Researcher: The target is a GYD family protein, possibly just one domain, and the site spans a helix and a neighbouring strand. The binder is an antibody Fv, numbered sequentially along each chain.

Target: MKYICLMKFRKKPTREMISQNLEWIEKDKKMGVKIDAIYWTLGRYDAVVIFDAPDEKTAMRMGLERAENLSAETMVAIPAEEARRLVE

Starting binder: VH: EVKLLESGGGLVKPGGSLKLSCTASGIKLSNYSISWVRQIPEKRLEWVASIYLGDLILYPDSVAGRFTISRDNVRNILYLQMSSLRSEDTALYYCARLLYGGYWGQGTLVTVSS VL: DIVMTQAAFSNPVTLGTSASISCRSTKSLDENTYNDDYYWYLQKPGQSPQLLIYQKSYLESGVPNRFSSSGSGTDFTLRISRVEAEDVGVYYCAQDGQTPYTFGGGTKLEIK

Co-folded model of the target and the binder:
Amino acid sequence: MKYICLMKFRKKPTREMISQNLEWIEKDKKMGVKIDAIYWTLGRYDAVVIFDAPDEKTAMRMGLERAENLSAETMVAIPAEEARRLVE
Amino acid sequence: EVKLLESGGGLVKPGGSLKLSCTASGIKLSNYSISWVRQIPEKRLEWVASIYLGDLILYPDSVAGRFTISRDNVRNILYLQMSSLRSEDTALYYCARLLYGGYWGQGTLVTVSS
Amino acid sequence: DIVMTQAAFSNPVTLGTSASISCRSTKSLDENTYNDDYYWYLQKPGQSPQLLIYQKSYLESGVPNRFSSSGSGTDFTLRISRVEAEDVGVYYCAQDGQTPYTFGGGTKLEIK
């Protein structure tokens, strides 16, 4: 299942927080997560992550584990070609 | 400066037990994934155990049920409790961070022999 | 388990020339930067292994840019341009795309 996560930092990111996020990513990969892309963004949000996870509980856990440092809005996503078939 | 120092290796009989320690300085083990990797001298490296953030723990089938990885986040020490040791467990055991920013200790020798 | 295969020795090289070390996996591995399942390590004589390359193509901090990695699927190559005497040792490829983590048997780099 594809997910898109919009994130905001709750506090100024430090070098240690960035390094620790890389460690969380490695755990997520062991749980079956595949990351398509990560962007740091300007505007309302600070980052966007696009990923596959095996289920919604895995996607939710990722947000919960990071909640001290990050506010996350996680959306279920379907590729545009697949979504078009839903309205045929 | 990151340093990892293994200790607790030695000679043990088949079926015996041994507890390895890895003392870390320059990094806080609670913030990183850390692993044990073993090497028979001048031979293949073999992964033995990993502990990730949130205490996800993984082992290969070769040691599952016999070895236990753990860490003491207050003392900043990684452990490997080994039991039911076999001759094929004879190796130099490294404490290592395998990912980006990775460091390996110098290893501690475990010899399993009659 | 994914088996990582390397030749035990490289062809001997002259200092200052290029060397290549090949690695092959029994299963195709994911290649994007975020899901990179390939690593390269160097074990110099008398030392513990050190990480050279992670996530397919990123150099570990302090590793010279004369080291690079390329390849896809099951076939991967570590390239060393301008080989120096300090590059002598055993080079291991490794994967963590599928548990268990597995290492190649190592390739010894030899200088003529």

Modeller: All structures and outcomes here are computed, not measured, with each effect coming from a comparison of predicted interfaces. Each variant is judged against the parent, the best design so far.

Researcher: I'm deciding whether to order light-chain Asn32Met. Does it bind better or worse than the parent?

Modeller: Worse; predicted binding drops. In CDR-L1, Asn32 only grazes target Ile35 and Asp36. The methionine variant has no reliable pose, so contacts can't explain the loss.

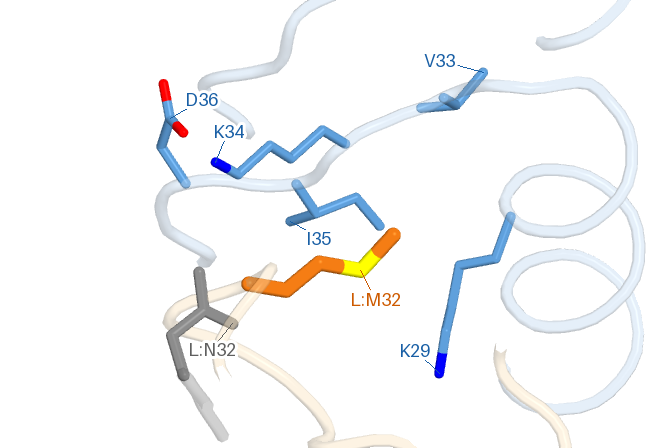
Light-chain Asn32Met near target Ile35 and Asp36, with the old side chain gray, the new one orange and target residues blue. Only one of the repeated predictions is pictured each time, with dashes for its possible hydrogen bonds; some don't hold up in repeat predictions, and the text doesn't count them.

Researcher: Is heavy-chain Leu56Arg + light-chain Tyr101Ser an improvement?

Modeller: No, a predicted regression. Leu56 in CDR-H2 rests against target Lys27 and Met31, and Tyr101 in CDR-L3 against target Lys30. Arginine might be repelled by those lysines and serine might lose packing, but the new arrangement is uncertain.

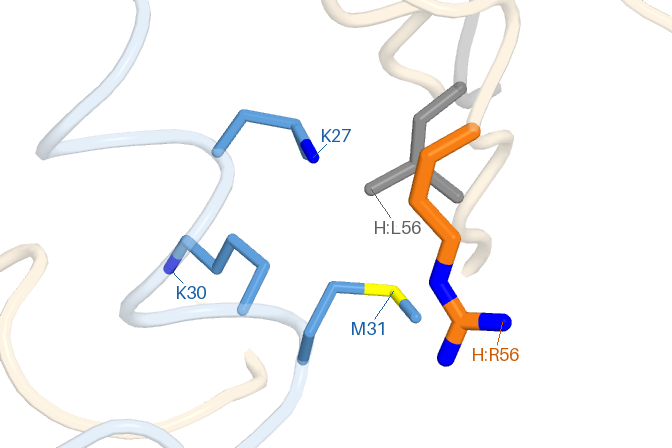
Heavy-chain Leu56Arg with target Lys27, Lys30 and Met31.

Researcher: Does heavy-chain Tyr52Trp push affinity up or down?

Modeller: Down, as modelled. This CDR-H2 tyrosine lies against target Lys27 and Lys30. The larger ring may not fit, though there is no dependable pose to confirm that.

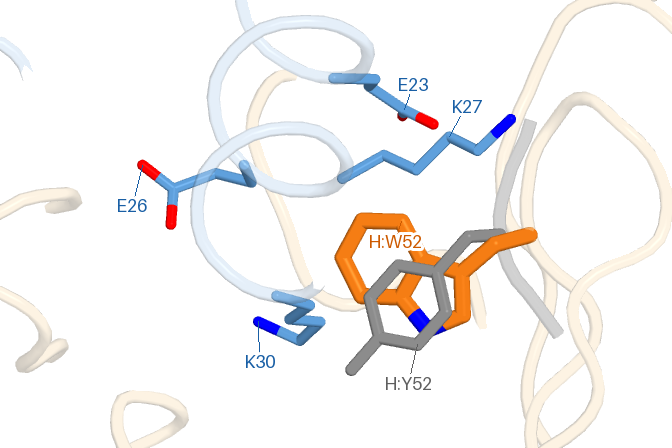
Heavy-chain Tyr52Trp with target Glu26, Lys27 and Lys30.

Researcher: Would heavy-chain Ser33His + Leu56Ile bind better or worse?

Modeller: Neither; it's predicted to be about the same, so the parent stays. In CDR-H1, histidine keeps serine's hydrogen bonding to target Glu23 and adds contact with Glu26. Isoleucine covers target Lys27 and Met31 as leucine does. Both appear to preserve the existing roles.

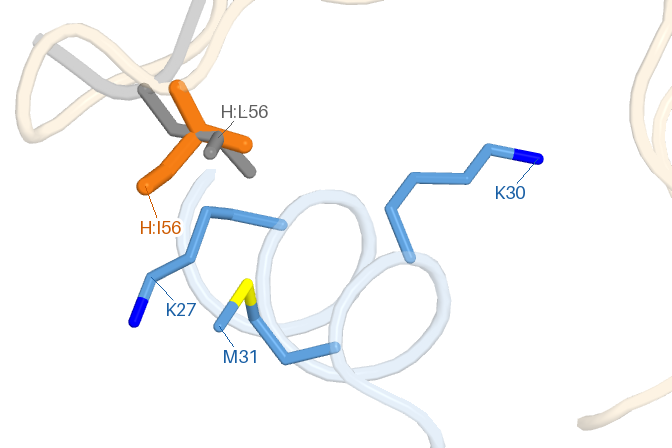
Heavy-chain Leu56Ile with target Lys27, Lys30 and Met31.

Researcher: Does heavy-chain Asn31Lys + Leu53Val improve binding?

Modeller: Yes, a predicted improvement, and both mutations carry forward. At position 31 in CDR-H1, a hydrogen bond to target Glu16 becomes a salt bridge, and lysine adds packing and a backbone hydrogen bond to target Gln20. Valine in CDR-H2 retains leucine's contacts with target Glu23 and Trp24. The charge pairing is plausibly helpful, but neither mutation is tested alone.

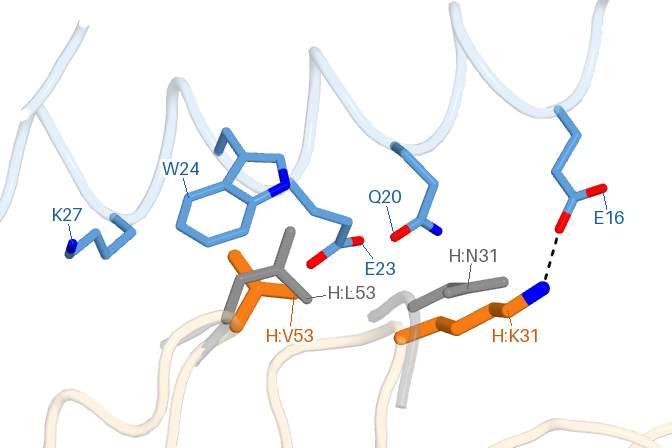
Heavy-chain Asn31Lys + Leu53Val with target Glu16, Gln20, Glu23 and Trp24.

Researcher: Which way does heavy-chain Ser33Asn move affinity?

Modeller: Up, in the prediction, making this the parent. Asparagine keeps serine's hydrogen bonds to target Glu23, and also packs against that residue and bonds to its backbone. The longer amide probably engages it more fully. Contacts shift elsewhere too: light-chain Thr33 gains a hydrogen bond to the target Asp36 backbone, while heavy-chain Lys31 loses its bond to target Gln20.

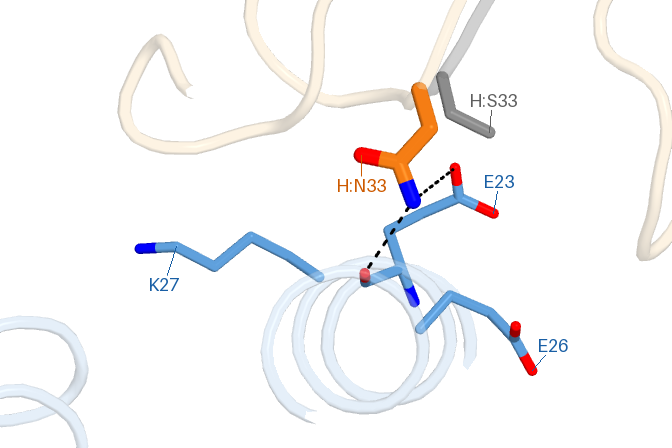
Heavy-chain Ser33Asn with target Glu23, Glu26 and Lys27.

Researcher: If I order heavy-chain Val53Phe + Tyr100Asn, should I expect better or worse binding?

Modeller: Expect far worse. Phenylalanine keeps contact with target Trp24 and adds a backbone hydrogen bond to Lys27, but loses valine's packing against Glu23. In CDR-H3, Tyr100 covers target Leu22 and Glu26 and hydrogen-bonds to the latter, whereas asparagine only bonds to target Glu23. Lost packing at either position could be responsible.

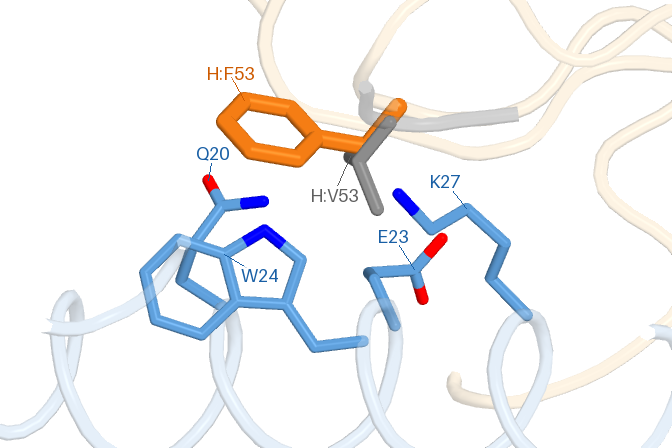
Heavy-chain Val53Phe with target Glu23, Trp24 and Lys27.

Researcher: Does heavy-chain Asn33Leu + Tyr52Phe represent an improvement?

Modeller: No, a large predicted regression. Leucine touches target Glu23 and Glu26 and keeps the backbone hydrogen bond, but its side chain cannot make asparagine's polar contacts. Phenylalanine still meets target Lys27 and Lys30, and adds Glu26. I suspect the lost hydrogen bonds, though removing the tyrosine hydroxyl could also matter.

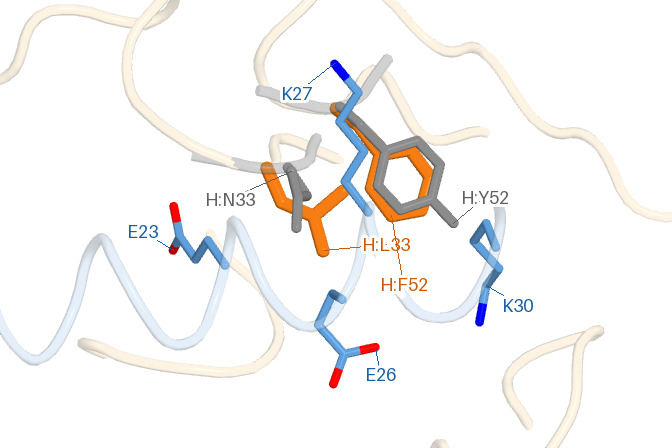
Heavy-chain Asn33Leu + Tyr52Phe with target Glu23, Glu26, Lys27 and Lys30.

Researcher: I'd welcome your opinion on light-chain Asn35Thr + Tyr39Lys. Is affinity up or down?

Modeller: Predicted affinity is up, and both CDR-L1 mutations join the parent. Position 35 trades a hydrogen bond to target Glu26 for packing against Lys29. Tyr39 only brushes those residues, and its replacement makes no lasting target contact. Meanwhile, heavy-chain Leu99 gains packing against target Leu22 and Glu23, although heavy-chain Tyr100 loses its hold on Glu26. The benefit may be partly indirect, and can't be assigned to either mutation.

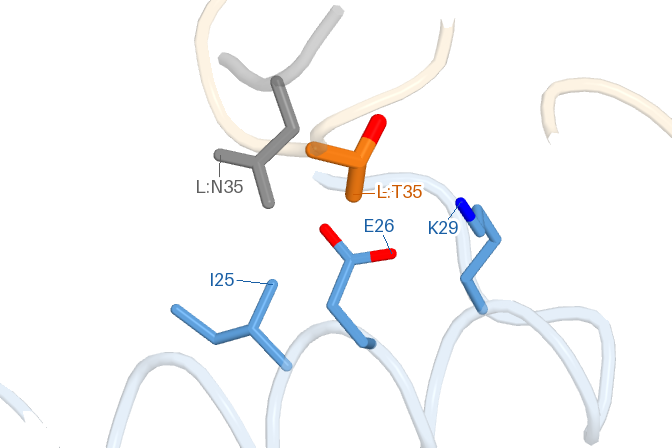
Light-chain Asn35Thr with target Ile25, Glu26 and Lys29.

Researcher: Is heavy-chain Gly54Val + Tyr100Phe better or worse than that parent?

Modeller: Far worse; computed binding falls sharply. Gly54 in CDR-H2 hardly reaches target Trp24, while Tyr100 leans on target Leu22. Valine might strain the loop, or the hydroxyl might matter, but this variant can't be placed reliably enough to tell.

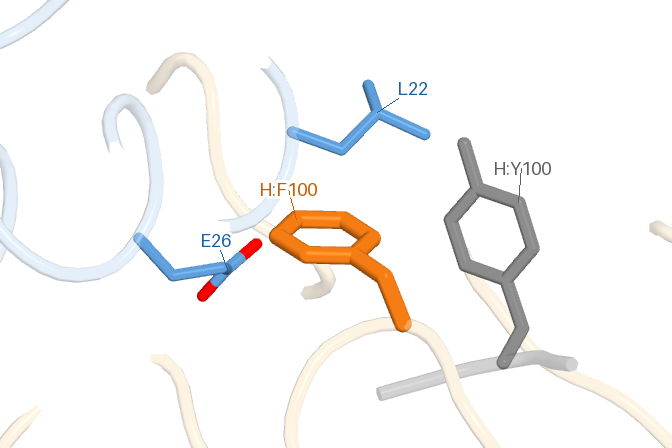
Heavy-chain Tyr100Phe, laid onto the parent's pose, with target Leu22 and Glu26.

Researcher: Does heavy-chain Tyr32Arg + light-chain Asp96Trp improve on the parent?

Modeller: No, it's modelled as a major regression. In CDR-H1, arginine keeps tyrosine's packing against target Glu23, adding salt bridges to Glu16 and Glu23 and a hydrogen bond to Ser19. In CDR-L3, however, tryptophan gives up aspartate's salt bridges to target Lys29 and Lys30, making only a backbone hydrogen bond to Lys30. That loss may outweigh the new contacts, or arginine may itself be unsuitable.

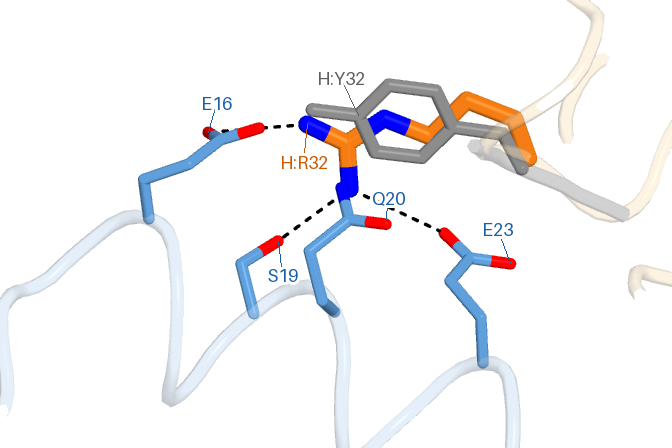
Heavy-chain Tyr32Arg with target Glu16, Ser19 and Glu23.

Researcher: Does heavy-chain Tyr32Asn + Asn33Gly raise or lower affinity?

Modeller: It lowers predicted affinity steeply. Position 32 exchanges packing against target Glu23 for a hydrogen bond to Glu16, and glycine retains only its backbone bond to Glu23. The binder shifts, and heavy-chain Tyr52 leaves target Lys27 and Lys30. Together, the replaced side chains seem to anchor the pose.

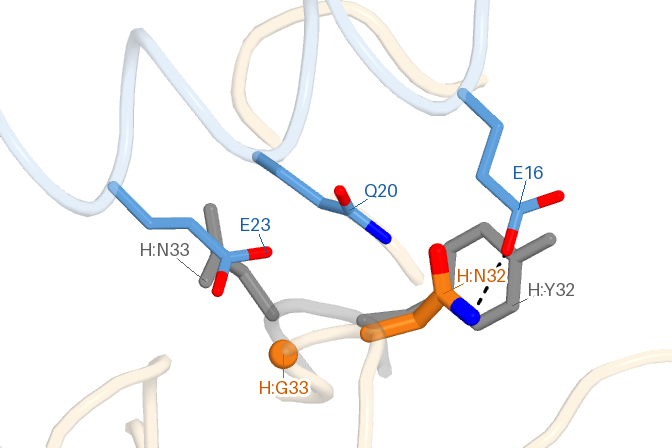
Heavy-chain Tyr32Asn + Asn33Gly, with the parent laid onto the new pose, near target Glu16, Gln20 and Glu23.

Researcher: Would heavy-chain Tyr32Lys + light-chain Asp36Asn be a better or worse binder to order?

Modeller: Worse; binding is expected to drop. Lysine lies against target Glu23 as tyrosine does, without forming a salt bridge. In CDR-L1, Asp36 makes a backbone hydrogen bond to target Glu26, whereas asparagine merely skims Lys29. The missing ring, bond or negative charge could each contribute.

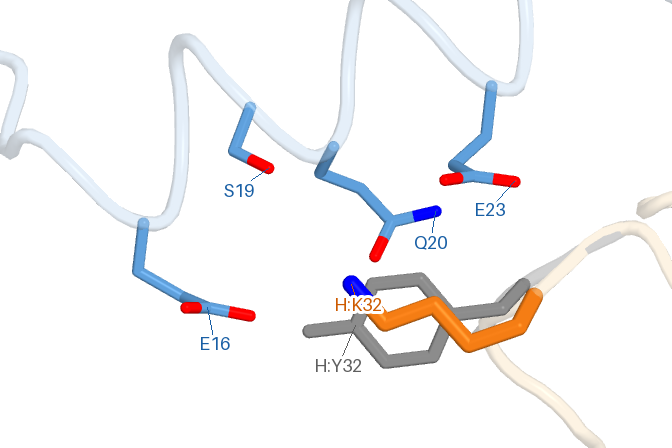
Heavy-chain Tyr32Lys with target Glu16, Ser19 and Glu23.

Researcher: Is heavy-chain Tyr52Asp an improvement?

Modeller: No, a severe computed regression. The parent's ring spans target Glu26, Lys27 and Lys30. No trustworthy pose emerges for aspartate, but the result suggests that a negative charge near those lysines can't replace a well-fitting ring.

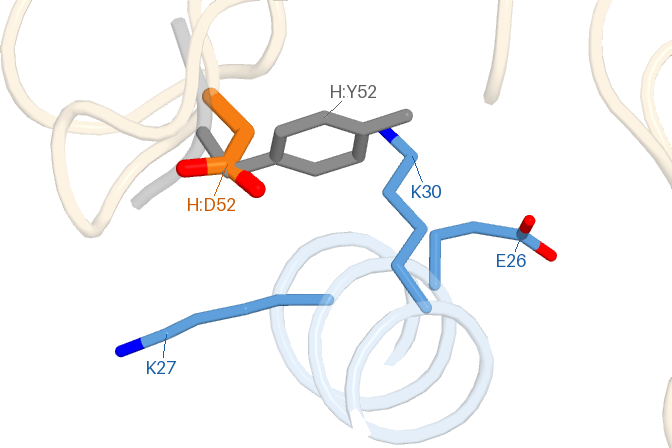
Heavy-chain Tyr52Asp with target Glu26, Lys27 and Lys30.

Researcher: Does light-chain Tyr34Gly send affinity up or down?

Modeller: Down, by prediction. This CDR-L1 tyrosine lies across target Ile35, Ala37 and Ile38 and hydrogen-bonds to the Ile38 backbone. Glycine keeps no stable contact, probably loosening the grip on this hydrophobic stretch of strand.

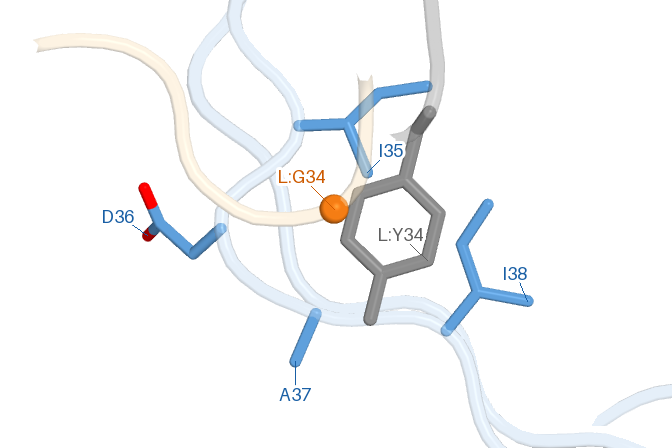
Light-chain Tyr34Gly with target Ile35, Ala37 and Ile38.

Researcher: Which design is best overall?

Modeller: The one carrying heavy-chain Asn31Lys + Ser33Asn + Leu53Val and light-chain Asn35Thr + Tyr39Lys. It is predicted to bind far better than the start, with a confidently modelled interface.

Its sequence: VH: EVKLLESGGGLVKPGGSLKLSCTASGIKLSKYNISWVRQIPEKRLEWVASIYVGDLILYPDSVAGRFTISRDNVRNILYLQMSSLRSEDTALYYCARLLYGGYWGQGTLVTVSS VL: DIVMTQAAFSNPVTLGTSASISCRSTKSLDENTYTDDYKWYLQKPGQSPQLLIYQKSYLESGVPNRFSSSGSGTDFTLRISRVEAEDVGVYYCAQDGQTPYTFGGGTKLEIK

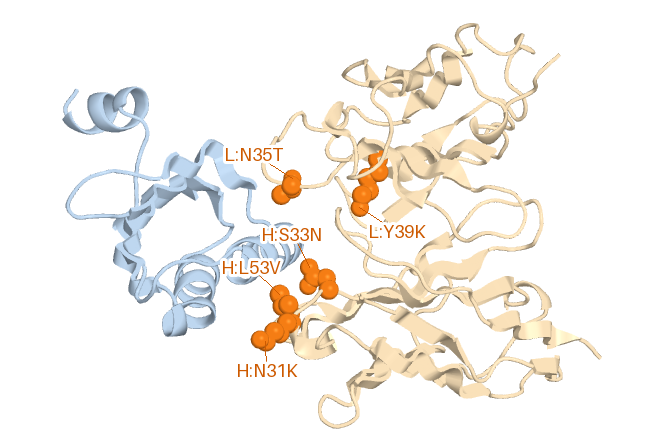
The whole final complex, with the target pale blue, the binder pale orange and side chains that differ from the start as orange spheres.

Researcher: What does this target want from a binder?

Modeller: The predictions favor surrounding target Glu23 with heavy-chain residues: a hydrogen-bonding amide at 33, packing from Tyr32 and a salt bridge from Arg97. Asn33 is the only gain isolated by a single mutation. They also favor matched charges, with heavy-chain Lys31 facing target Glu16, light-chain Asp37 facing target Lys29, and light-chain Asp96 facing both Lys29 and Lys30.

For packing, they favor tyrosines at heavy-chain 52 on the helix and light-chain 34 on the strand, supported by heavy-chain Tyr100 and aliphatic side chains at heavy-chain 53, 56, 58 and 99.

They argue against tryptophan or aspartate at heavy-chain 52, glycine at light-chain 34 and methionine at light-chain 32. With less certainty, because the mutations come in pairs, they also discourage removing side-chain hydrogen bonding at heavy-chain 33, replacing heavy-chain Tyr32 or Tyr100, and giving up the acid at light-chain 96.